User: The target is a bacterial DUF86 domain-containing protein.

Target sequence: MQLEEKTLLHDVLIAAERIKSFTHGKDFPTYQIDDMLRAAVERQLEIIGEALNQLSRTNPDLAGRITEYQRIIAFRNILIHGYAQVDNRLVWSVVNDKLPILLVEVRRLLEE

Starting antibody Fv, each chain numbered sequentially: VH: QVQLVQSGAEVKKPGSSVKVSCKASGYGFIRFPYEWVRQAPGQGLEWMGIIPPIFDITDYNQRFKGRVTITADESTSTAYMELSSLRSEDTAVYYCARGTPEQPNIIVLWGQGTLVTVSS VL: DIVMTQTPLSLSVTPGQPASISCRSSQSLVYGGVDKFLHWYLQKPGQSPQLLIYEVSKRFSGVPDRFSGSGSGTDFTLKISRVEAEDVGVYYCMQEYQEQLTFGQGTKLEIK

Predicted starting complex, target first:
């Protein structure tokens, strides 16, 4: 694995760990009302998508080892378009249902 | 304009299944979750569940869990709701719904509804 | 689930007269001083529901200013200052506080 590819995977790991920390012990009503928390979570998801987009251009076989990586990249596009707000139930479900999978996979890839 | 166009009315026997389709015209199928709401004759609105097409993550009203399956097909811009083990009390109009770019977190757009009649 | 209770269930109004519809939730919809998780829909005869009032008091695009929403916590009200023939239909409140959405039973408005 090239140094640049390790750096991109490390950026994904750090961003995912920040989301886990930000949302620890919180529930959906808290997420809905806390504008700063939502902005922070959304920004980290954008960083994840940006890093995976770069990884997929450099080493598509490596990016392909991340579950639903094309969907994660597409989700960044939803987050960065000029809409007033994304659907909070969608973001919250991504955090709870998809983020744990991403964390396991990225940690494993970085150990190889 | 974005429209949600649903499949036509159906007549079903008790114990069978029905699958209602909801085709989104226009841009942005994967940008919004799709919700299903039903209305029995002369009754109120009952939320059934939600699917965001970008991730295959579904959530269901607990009353329907085990009988309802909600899916999405990005290639056809179509959401589906399948209700199994039909009973006479499942006779209802079934709606799909979603938000808009201006109001993404609120149900704004509704399909025309699909009447499902369950009778022996 | 949060139960939404509407009163009255049926309302017959002389044209030009005011109307008022109450919606009560089984638990508070206010979180952190924010009260925006209650919406109102109108279903005209033979039509799909349409958004009328969102976030307690905001009129949706194209909704006449004779419609107003108010309330906080568990108690919410929709008012029509002067009922017109086009206002007939069934009015529903809906909560978005939880991921599991629930509607009130509906209030049928008729013209005397």
């Amino acid at each position: 694995m090239q140094l640049e590819e390790k750096t991109l995977l490390h950026d994904v790991l750090i961003a995912a760990e920040r989301i886990k920390s930000f949302t620890h012990g919180k529930d959906f009503p808290t997420y809905q009302i806390d504008d700063m928390l939502r902005a922070a979570v959304e920004r980290q998801l954008e960083i994840i998508g940006e890093a995976l987009n770069q990884l997929s251009r450099t080493n598509p076989d490596l990016a392909g080892r991340i579950t639903e990586y094309q969907r994660i990249i597409a989700f960044r596009n939803i987050l960065i378009h000029g809409y007033a707000q994304v659907d909070n139930r969608l973001v919250w479900s991504v955090v709870n249902d998809k983020l744990p999978i991403l964390l396991v996979e990225v940690r494993r890839l970085l150990e190889e | 304009q974005v429209q949600l166009v649903q499949s036509g009315a159906e007549v079903k026997k008790p114990g069978s299944s029905v699958k209602v389709s909801c085709k989104a015209s226009g841009y942005g199928f994967i940008r919004f979750p799709y919700e299903w709401v039903r209305q029995a004759p002369g009754q109120g609105l009952e939320w059934m569940g939600i699917i965001p097409p970008i991730f295959d993550i579904t959530d269901y009203n607990q009353r329907f869990k085990g009988r309802v399956t909600i899916t999405a097909d990005e290639s056809t811009s179509t959401a589906y709701m399948e209700l199994s083990s039909l009973r006479s009390e499942d006779t209802a109009v079934y709606y799909c719904a979603r938000g808009t770019p201006e109001q993404p977190n609120i149900i704004v757009l509704w399909g025309q509804g699909t009447l499902v009649t369950v009778s022996s | 689930d949060i139960v939404m209770t509407q009163t009255p269930l049926s309302l017959s109004v002389t044209p030009g007269q005011p109307a008022s519809i109450s919606c009560r939730s089984s638990q508070s919809l206010v979180y952190g001083g924010v009260d925006k998780f209650l919406h109102w829909y109108l279903q005209k005869p033979g039509q799909s529901p349409q958004l009328l009032i969102y976030e307690v008091s905001k009129r949706f695009s194209g909704v006449p200013d004779r419609f107003s929403g108010s309330g906080s916590g568990t108690d919410f009200t929709l008012k029509i200052s002067r009922v017109e023939a086009e206002d007939v239909g069934v009015y529903y409140c809906m909560q978005e506080y939880q991921e599991q959405l629930t509607f009130g039973q509906g209030t049928k408005l008729e013209i005397k």

Expert: The structures and outcomes that follow are all computed predictions, with no experimental check.

User: What happens with light Tyr31 to His, in CDR-L1?

Expert: It is predicted to improve binding, and the mutant becomes the incumbent, the design on which further substitutions are made. Tyrosine rests against target Pro29, Thr30 and Ile33 and hydrogen bonds to Thr30. Histidine keeps all of this and adds a hydrogen bond to the Thr30 backbone. Its smaller ring, whose nitrogens can donate or accept, probably fits the polar groups here better.

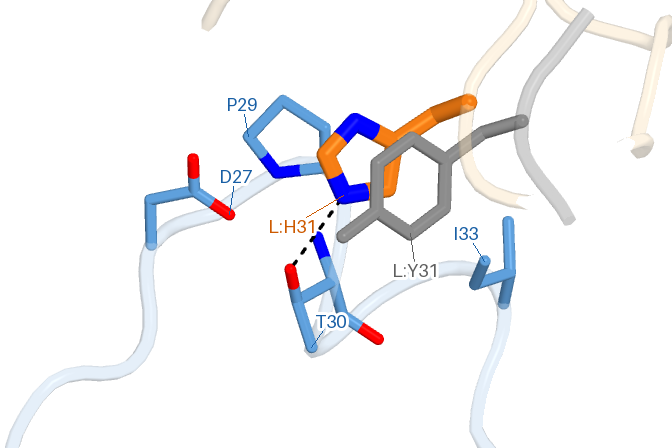
Light Tyr31 to His, with the old side chain gray, the new one orange, and target Asp27, Pro29, Thr30 and Ile33 blue. In every panel, a dashed line is a polar contact in that particular model; some don't hold up in repeat predictions, and the text doesn't count them.

User: And light Lys36 to Arg, in the same loop?

Expert: The mutant ranks about the same, so lysine stays. Either residue hydrogen bonds to the backbone of target Gln32, and either puts a positive charge near target Arg38, leaving any repulsion unresolved. Elsewhere, light Glu99 gains a backbone hydrogen bond to target Arg89, without evident benefit.

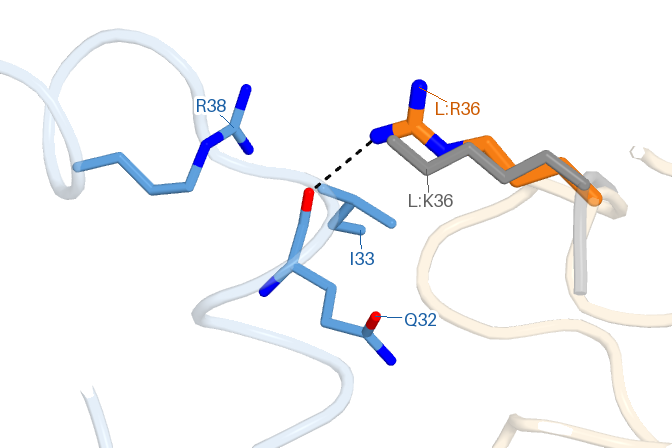
Light Lys36 to Arg, beside target Gln32, Ile33 and Arg38.

User: How about heavy Pro52 to Val in CDR-H2, together with light Gln98 to Asp in CDR-L3?

Expert: The predicted effect is positive, and both substitutions enter the incumbent. Valine lies against target Leu90, as proline does. Light Gln98 only grazes target Phe28, and aspartate has no lasting contact with the target.

The surroundings shift more. Heavy Pro33, Ile50 and Phe55 pick up target Leu90, Arg89 and Glu68, respectively. Heavy Ile54 leaves target Leu90, while target Arg89 loses its contact with light Leu101 and its salt bridge with heavy Glu35. Replacing a rigid proline may let CDR-H2 settle more comfortably, but neither substitution can be credited alone.

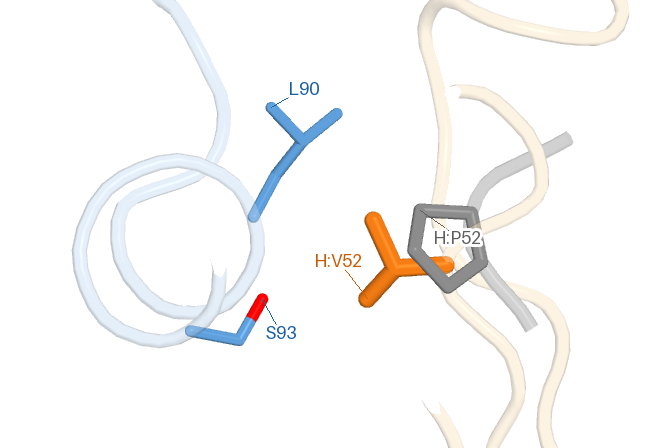
Heavy Pro52 to Val, with target Leu90 and Ser93.

User: What does light Phe37 to His do in CDR-L1?

Expert: It is predicted to weaken binding greatly, so phenylalanine is kept. The phenyl ring covers target Gln32 and Ile33. Histidine still touches Gln32 and hydrogen bonds to it, but gives up Ile33. Neighboring light Lys36 loses its hold on both of those residues, and heavy Phe55 loses target Glu68. Polar contacts gained elsewhere do not compensate. The likely lesson is that nonpolar cover for target Ile33 is worth more than another hydrogen bond.

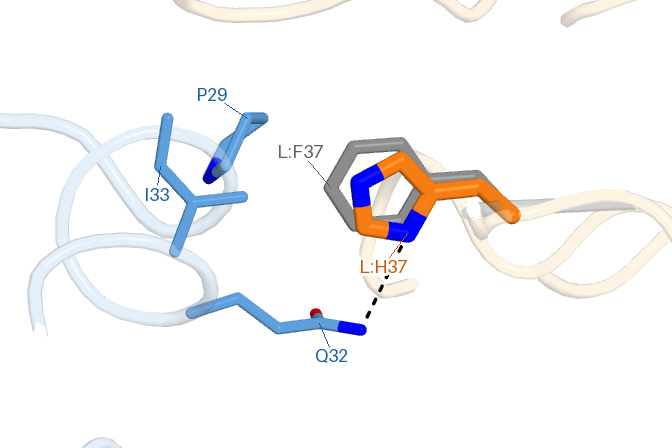
Light Phe37 to His, near target Pro29, Gln32 and Ile33.

User: And heavy Phe55 to Val, in CDR-H2?

Expert: This mutant ranks far worse and is set aside. Phenylalanine sits among the hydrophobic target residues Ile72, Phe75 and Val94, and also reaches Glu68, Arg71 and Lys98. With valine, the antibody cannot be placed reliably on the target, so there are no new contacts to interpret. A short, branched side chain probably cannot span this patch.

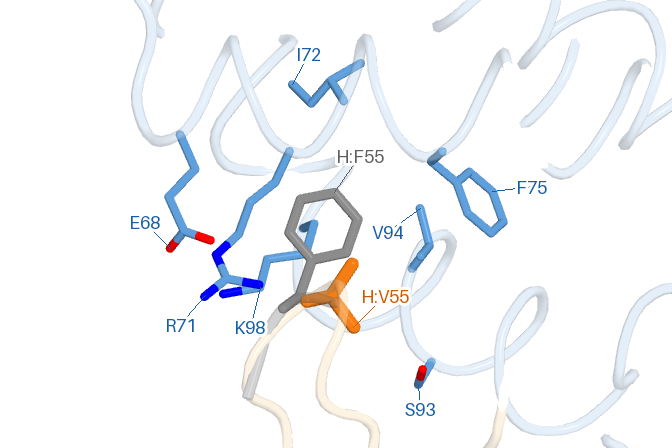
Heavy Phe55 to Val, with target residues including Ile72, Phe75 and Val94.

User: What about heavy Arg31 to Val in CDR-H1, combined with heavy Phe55 to Tyr?

Expert: The predicted effect is strongly negative, and neither substitution is kept. In the incumbent, heavy Arg31 leans on target Ile78 and heavy Phe55 occupies its largely hydrophobic patch. The mutant yields no trustworthy binding arrangement. Tyrosine's hydroxyl may be hard to accommodate, or valine may lack arginine's reach, but the pair leaves the cause open.

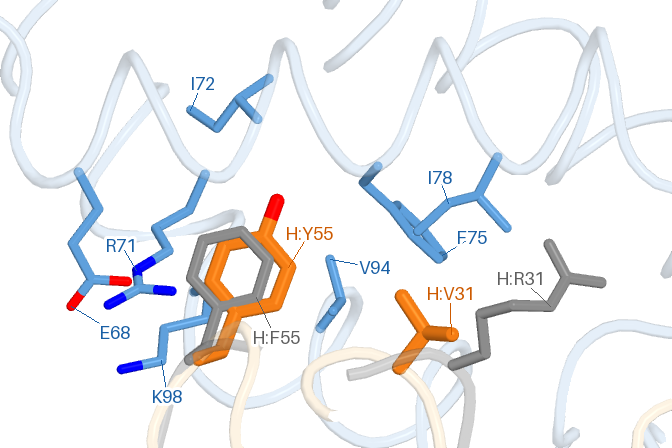
Heavy Arg31 to Val and heavy Phe55 to Tyr, with target residues including Ile72, Phe75, Ile78 and Val94.

User: How does heavy Ile57 to Leu in CDR-H2 fare alongside light Glu99 to Met in CDR-L3?

Expert: Together they are predicted to impair binding severely, so the incumbent stands. Leucine keeps isoleucine's contacts with target Ser93, Asp97 and Lys98 but misses Val94. Methionine touches target Phe28 and Arg89 as glutamate does, yet loses the salt bridge and the backbone hydrogen bond to Arg89. Heavy Pro33 also slips off target Leu90, and light Lys36 off target Ile33. The altered branching, the missing charge or both could be responsible.

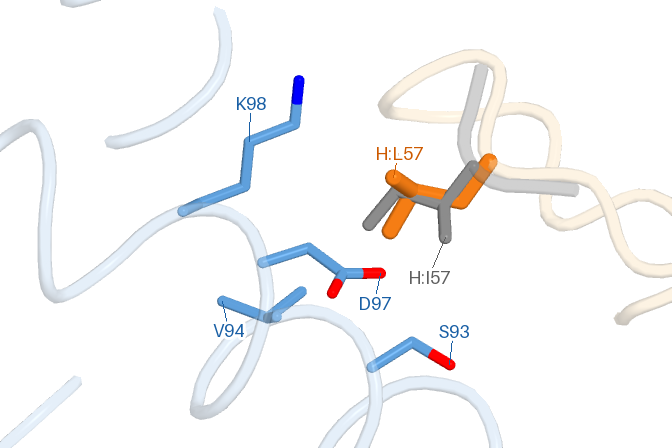
Heavy Ile57 to Leu, beside target Ser93, Val94, Asp97 and Lys98.

User: What follows from heavy Val52 to Phe?

Expert: It ranks worse, and valine remains. Valine touches only target Leu90, whereas phenylalanine extends to Asp87 and Arg89 too. Heavy Glu35 regains its salt bridge and heavy Ile54 returns to target Leu90, but heavy Ile30, Pro33 and Ile50 lose target Ile78, Leu90 and Arg89, respectively. The bulky ring seems to make room for itself at its neighbors' expense.

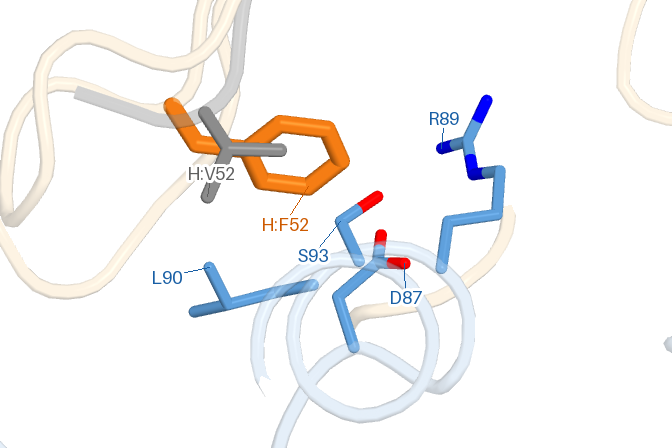
Heavy Val52 to Phe, with target Asp87, Arg89, Leu90 and Ser93.

User: And heavy Phe55 to Leu?

Expert: Leucine is predicted to weaken binding sharply and is not adopted. Where phenylalanine gives a defined fit against target Ile72, Phe75 and Val94, this mutant has no dependable placement. Leucine is also hydrophobic, so that property alone appears insufficient. The size and flat face of the ring probably matter.

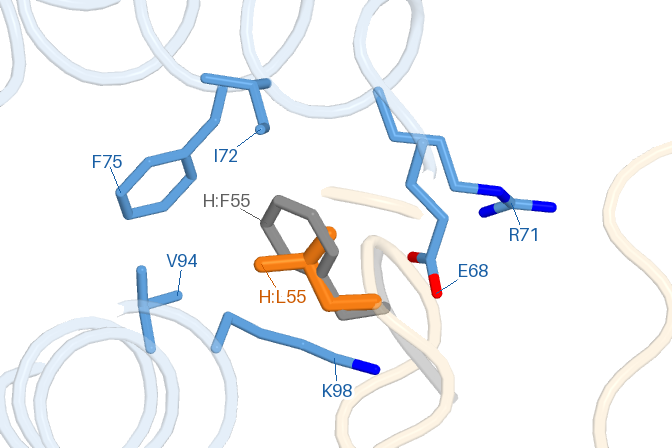
Heavy Phe55 to Leu, with target Glu68, Arg71, Ile72, Phe75, Val94 and Lys98.

User: What about light Gly32 to Val, in CDR-L1?

Expert: The predicted effect is about neutral, so glycine stays. Glycine scarcely reaches target Ile33, while valine sits against it. Other CDR-L1 side chains already cover that residue, which may be why the added contact brings little.

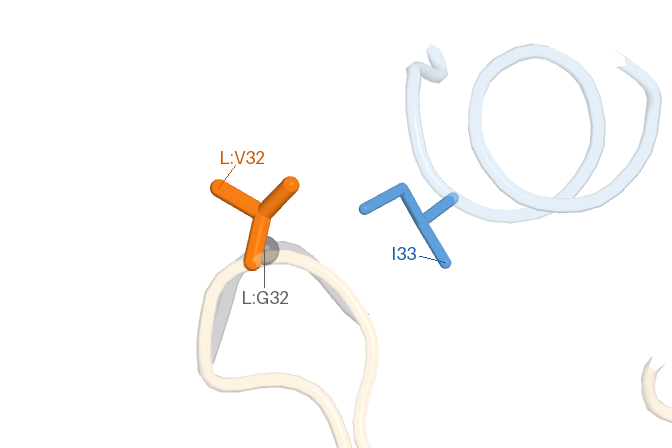
Light Gly32 to Val, next to target Ile33.

User: What does light Glu96 to Thr do in CDR-L3?

Expert: It is predicted to strengthen binding and joins the incumbent. Both residues hydrogen bond to target Gln32 through their backbone, so the direct contact does not explain the gain. Nearby, light Tyr97 gains a backbone hydrogen bond to target Gln32, light Glu99 meets target Trp92, and heavy Glu35 recovers its salt bridge with target Arg89. Light Lys36 is no longer close to the like charge of target Arg38, although it loses target Ile33, and heavy Asn105 loses target Asp87. The smaller, uncharged side chain may help indirectly by letting the loops reseat.

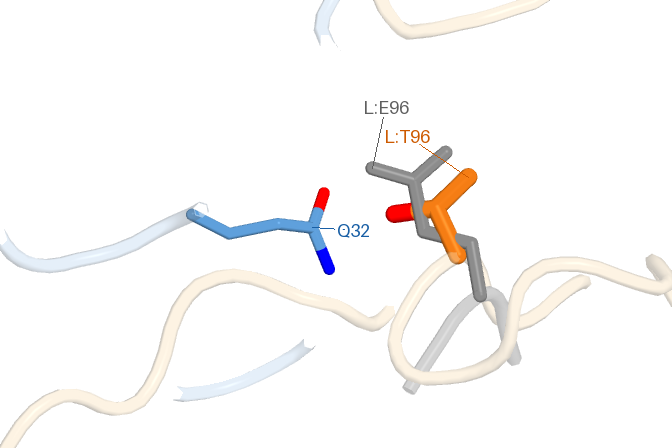
Light Glu96 to Thr, with target Gln32.

User: And light Asp98 to Glu, along the same loop?

Expert: Predicted binding is essentially unchanged, and aspartate is retained. Each only brushes target Phe28. Lengthening a peripheral side chain while keeping its charge seems to matter little.

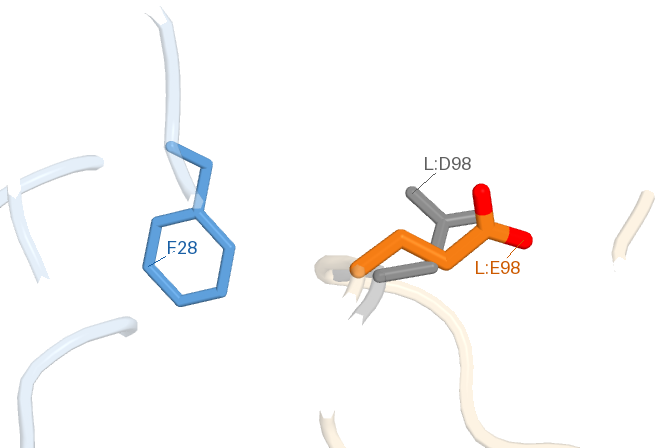
Light Asp98 to Glu, near target Phe28.

User: How does light Gly32 to Arg compare?

Expert: It ranks about level with the incumbent, which keeps glycine. Arginine turns a marginal touch on target Ile33 into a steady one, as valine does. Such different side chains giving similar results suggest a tolerant position.

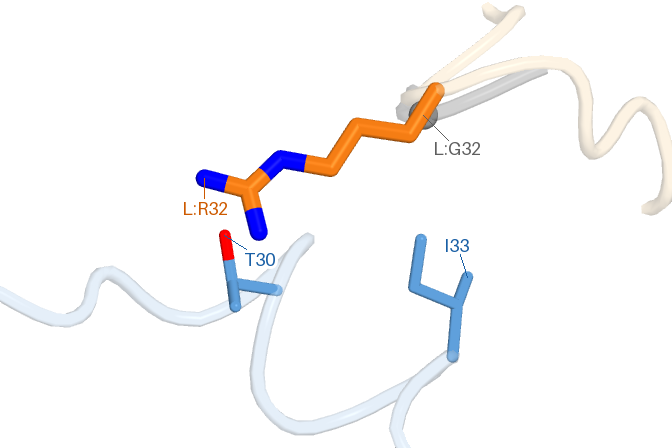
Light Gly32 to Arg, beside target Thr30 and Ile33.

User: What happens with heavy Phe55 to Val now that light Thr96 is present?

Expert: The mutant again ranks far worse, and phenylalanine stays. This time the contacts can be read. Valine touches target Val94 and makes a backbone hydrogen bond to Lys98, but loses Glu68, Arg71, Ile72 and Phe75. Heavy Ile30 and Arg31 each lose a contact with target Ile78, and heavy Ile50 leaves target Arg89. New contacts from heavy Pro53 to target Arg71 and from heavy Asn105 to target Asp87 do not make up for this. The ring appears to be an anchor that also positions its neighbors.

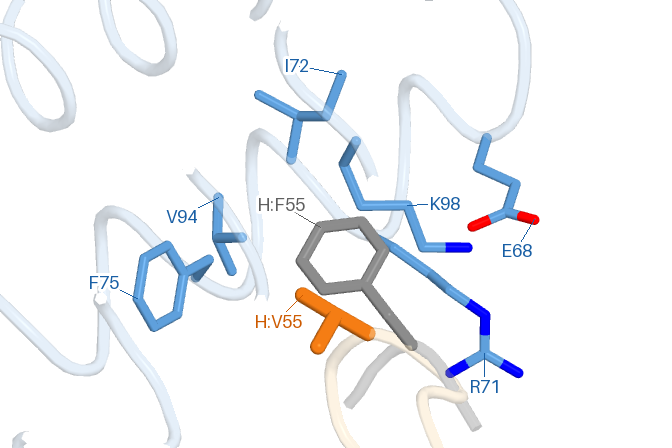
Heavy Phe55 to Val, with target Glu68, Arg71, Ile72, Phe75, Val94 and Lys98.

User: And the adjacent heavy Ile54 to Leu?

Expert: No clear change in binding is predicted, so isoleucine remains. Both rest on target Phe75, and leucine trades target Ile78 for Arg71, apparently an even exchange.

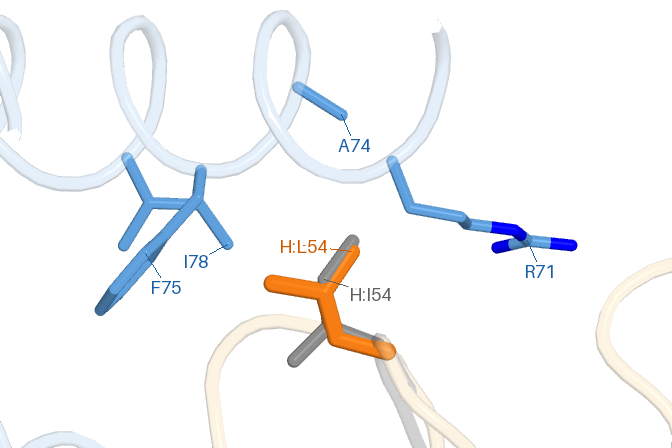
Heavy Ile54 to Leu, near target Arg71, Ala74, Phe75 and Ile78.

User: Which design ranks best overall?

Expert: The incumbent, carrying heavy Pro52 to Val, light Tyr31 to His, light Glu96 to Thr and light Gln98 to Asp. It ranks far better than the start, and its interface is predicted with confidence.

Final sequences: VH: QVQLVQSGAEVKKPGSSVKVSCKASGYGFIRFPYEWVRQAPGQGLEWMGIIVPIFDITDYNQRFKGRVTITADESTSTAYMELSSLRSEDTAVYYCARGTPEQPNIIVLWGQGTLVTVSS VL: DIVMTQTPLSLSVTPGQPASISCRSSQSLVHGGVDKFLHWYLQKPGQSPQLLIYEVSKRFSGVPDRFSGSGSGTDFTLKISRVEAEDVGVYYCMQTYDEQLTFGQGTKLEIK

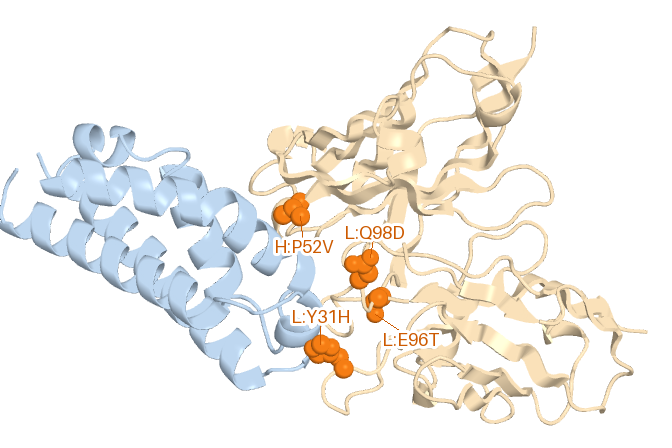
The whole final complex, with the target pale blue, the binder pale orange and the side chains that differ from the start as orange spheres.

User: What does this target want from a binder?

Expert: Most clearly, the predictions favor phenylalanine at heavy 55, against target Ile72, Phe75 and Val94. Around it they favor compact hydrophobic residues, with heavy Val52 on target Leu90 and, less certainly, heavy Ile57 on target Val94. The best design also holds target Ile78 with heavy Ile30 and Arg31.

On the light chain, they favor histidine at 31 to hydrogen bond with target Thr30, phenylalanine at 37 over target Gln32 and Ile33, and threonine rather than glutamate at 96. Acidic light Glu99 and heavy Glu35 flank target Arg89, though the Glu35 salt bridge also appears in poorly ranked mutants and is no guarantee. Light 32, light 36, light 98 and heavy 54 tolerate the single substitutions tried, without gain.

The predictions argue against valine or leucine at heavy 55, a bulky ring at heavy 52 and a polar ring at light 37. They also disfavor heavy Val31 with heavy Tyr55, and heavy Leu57 with light Met99, though those are judged only as pairs.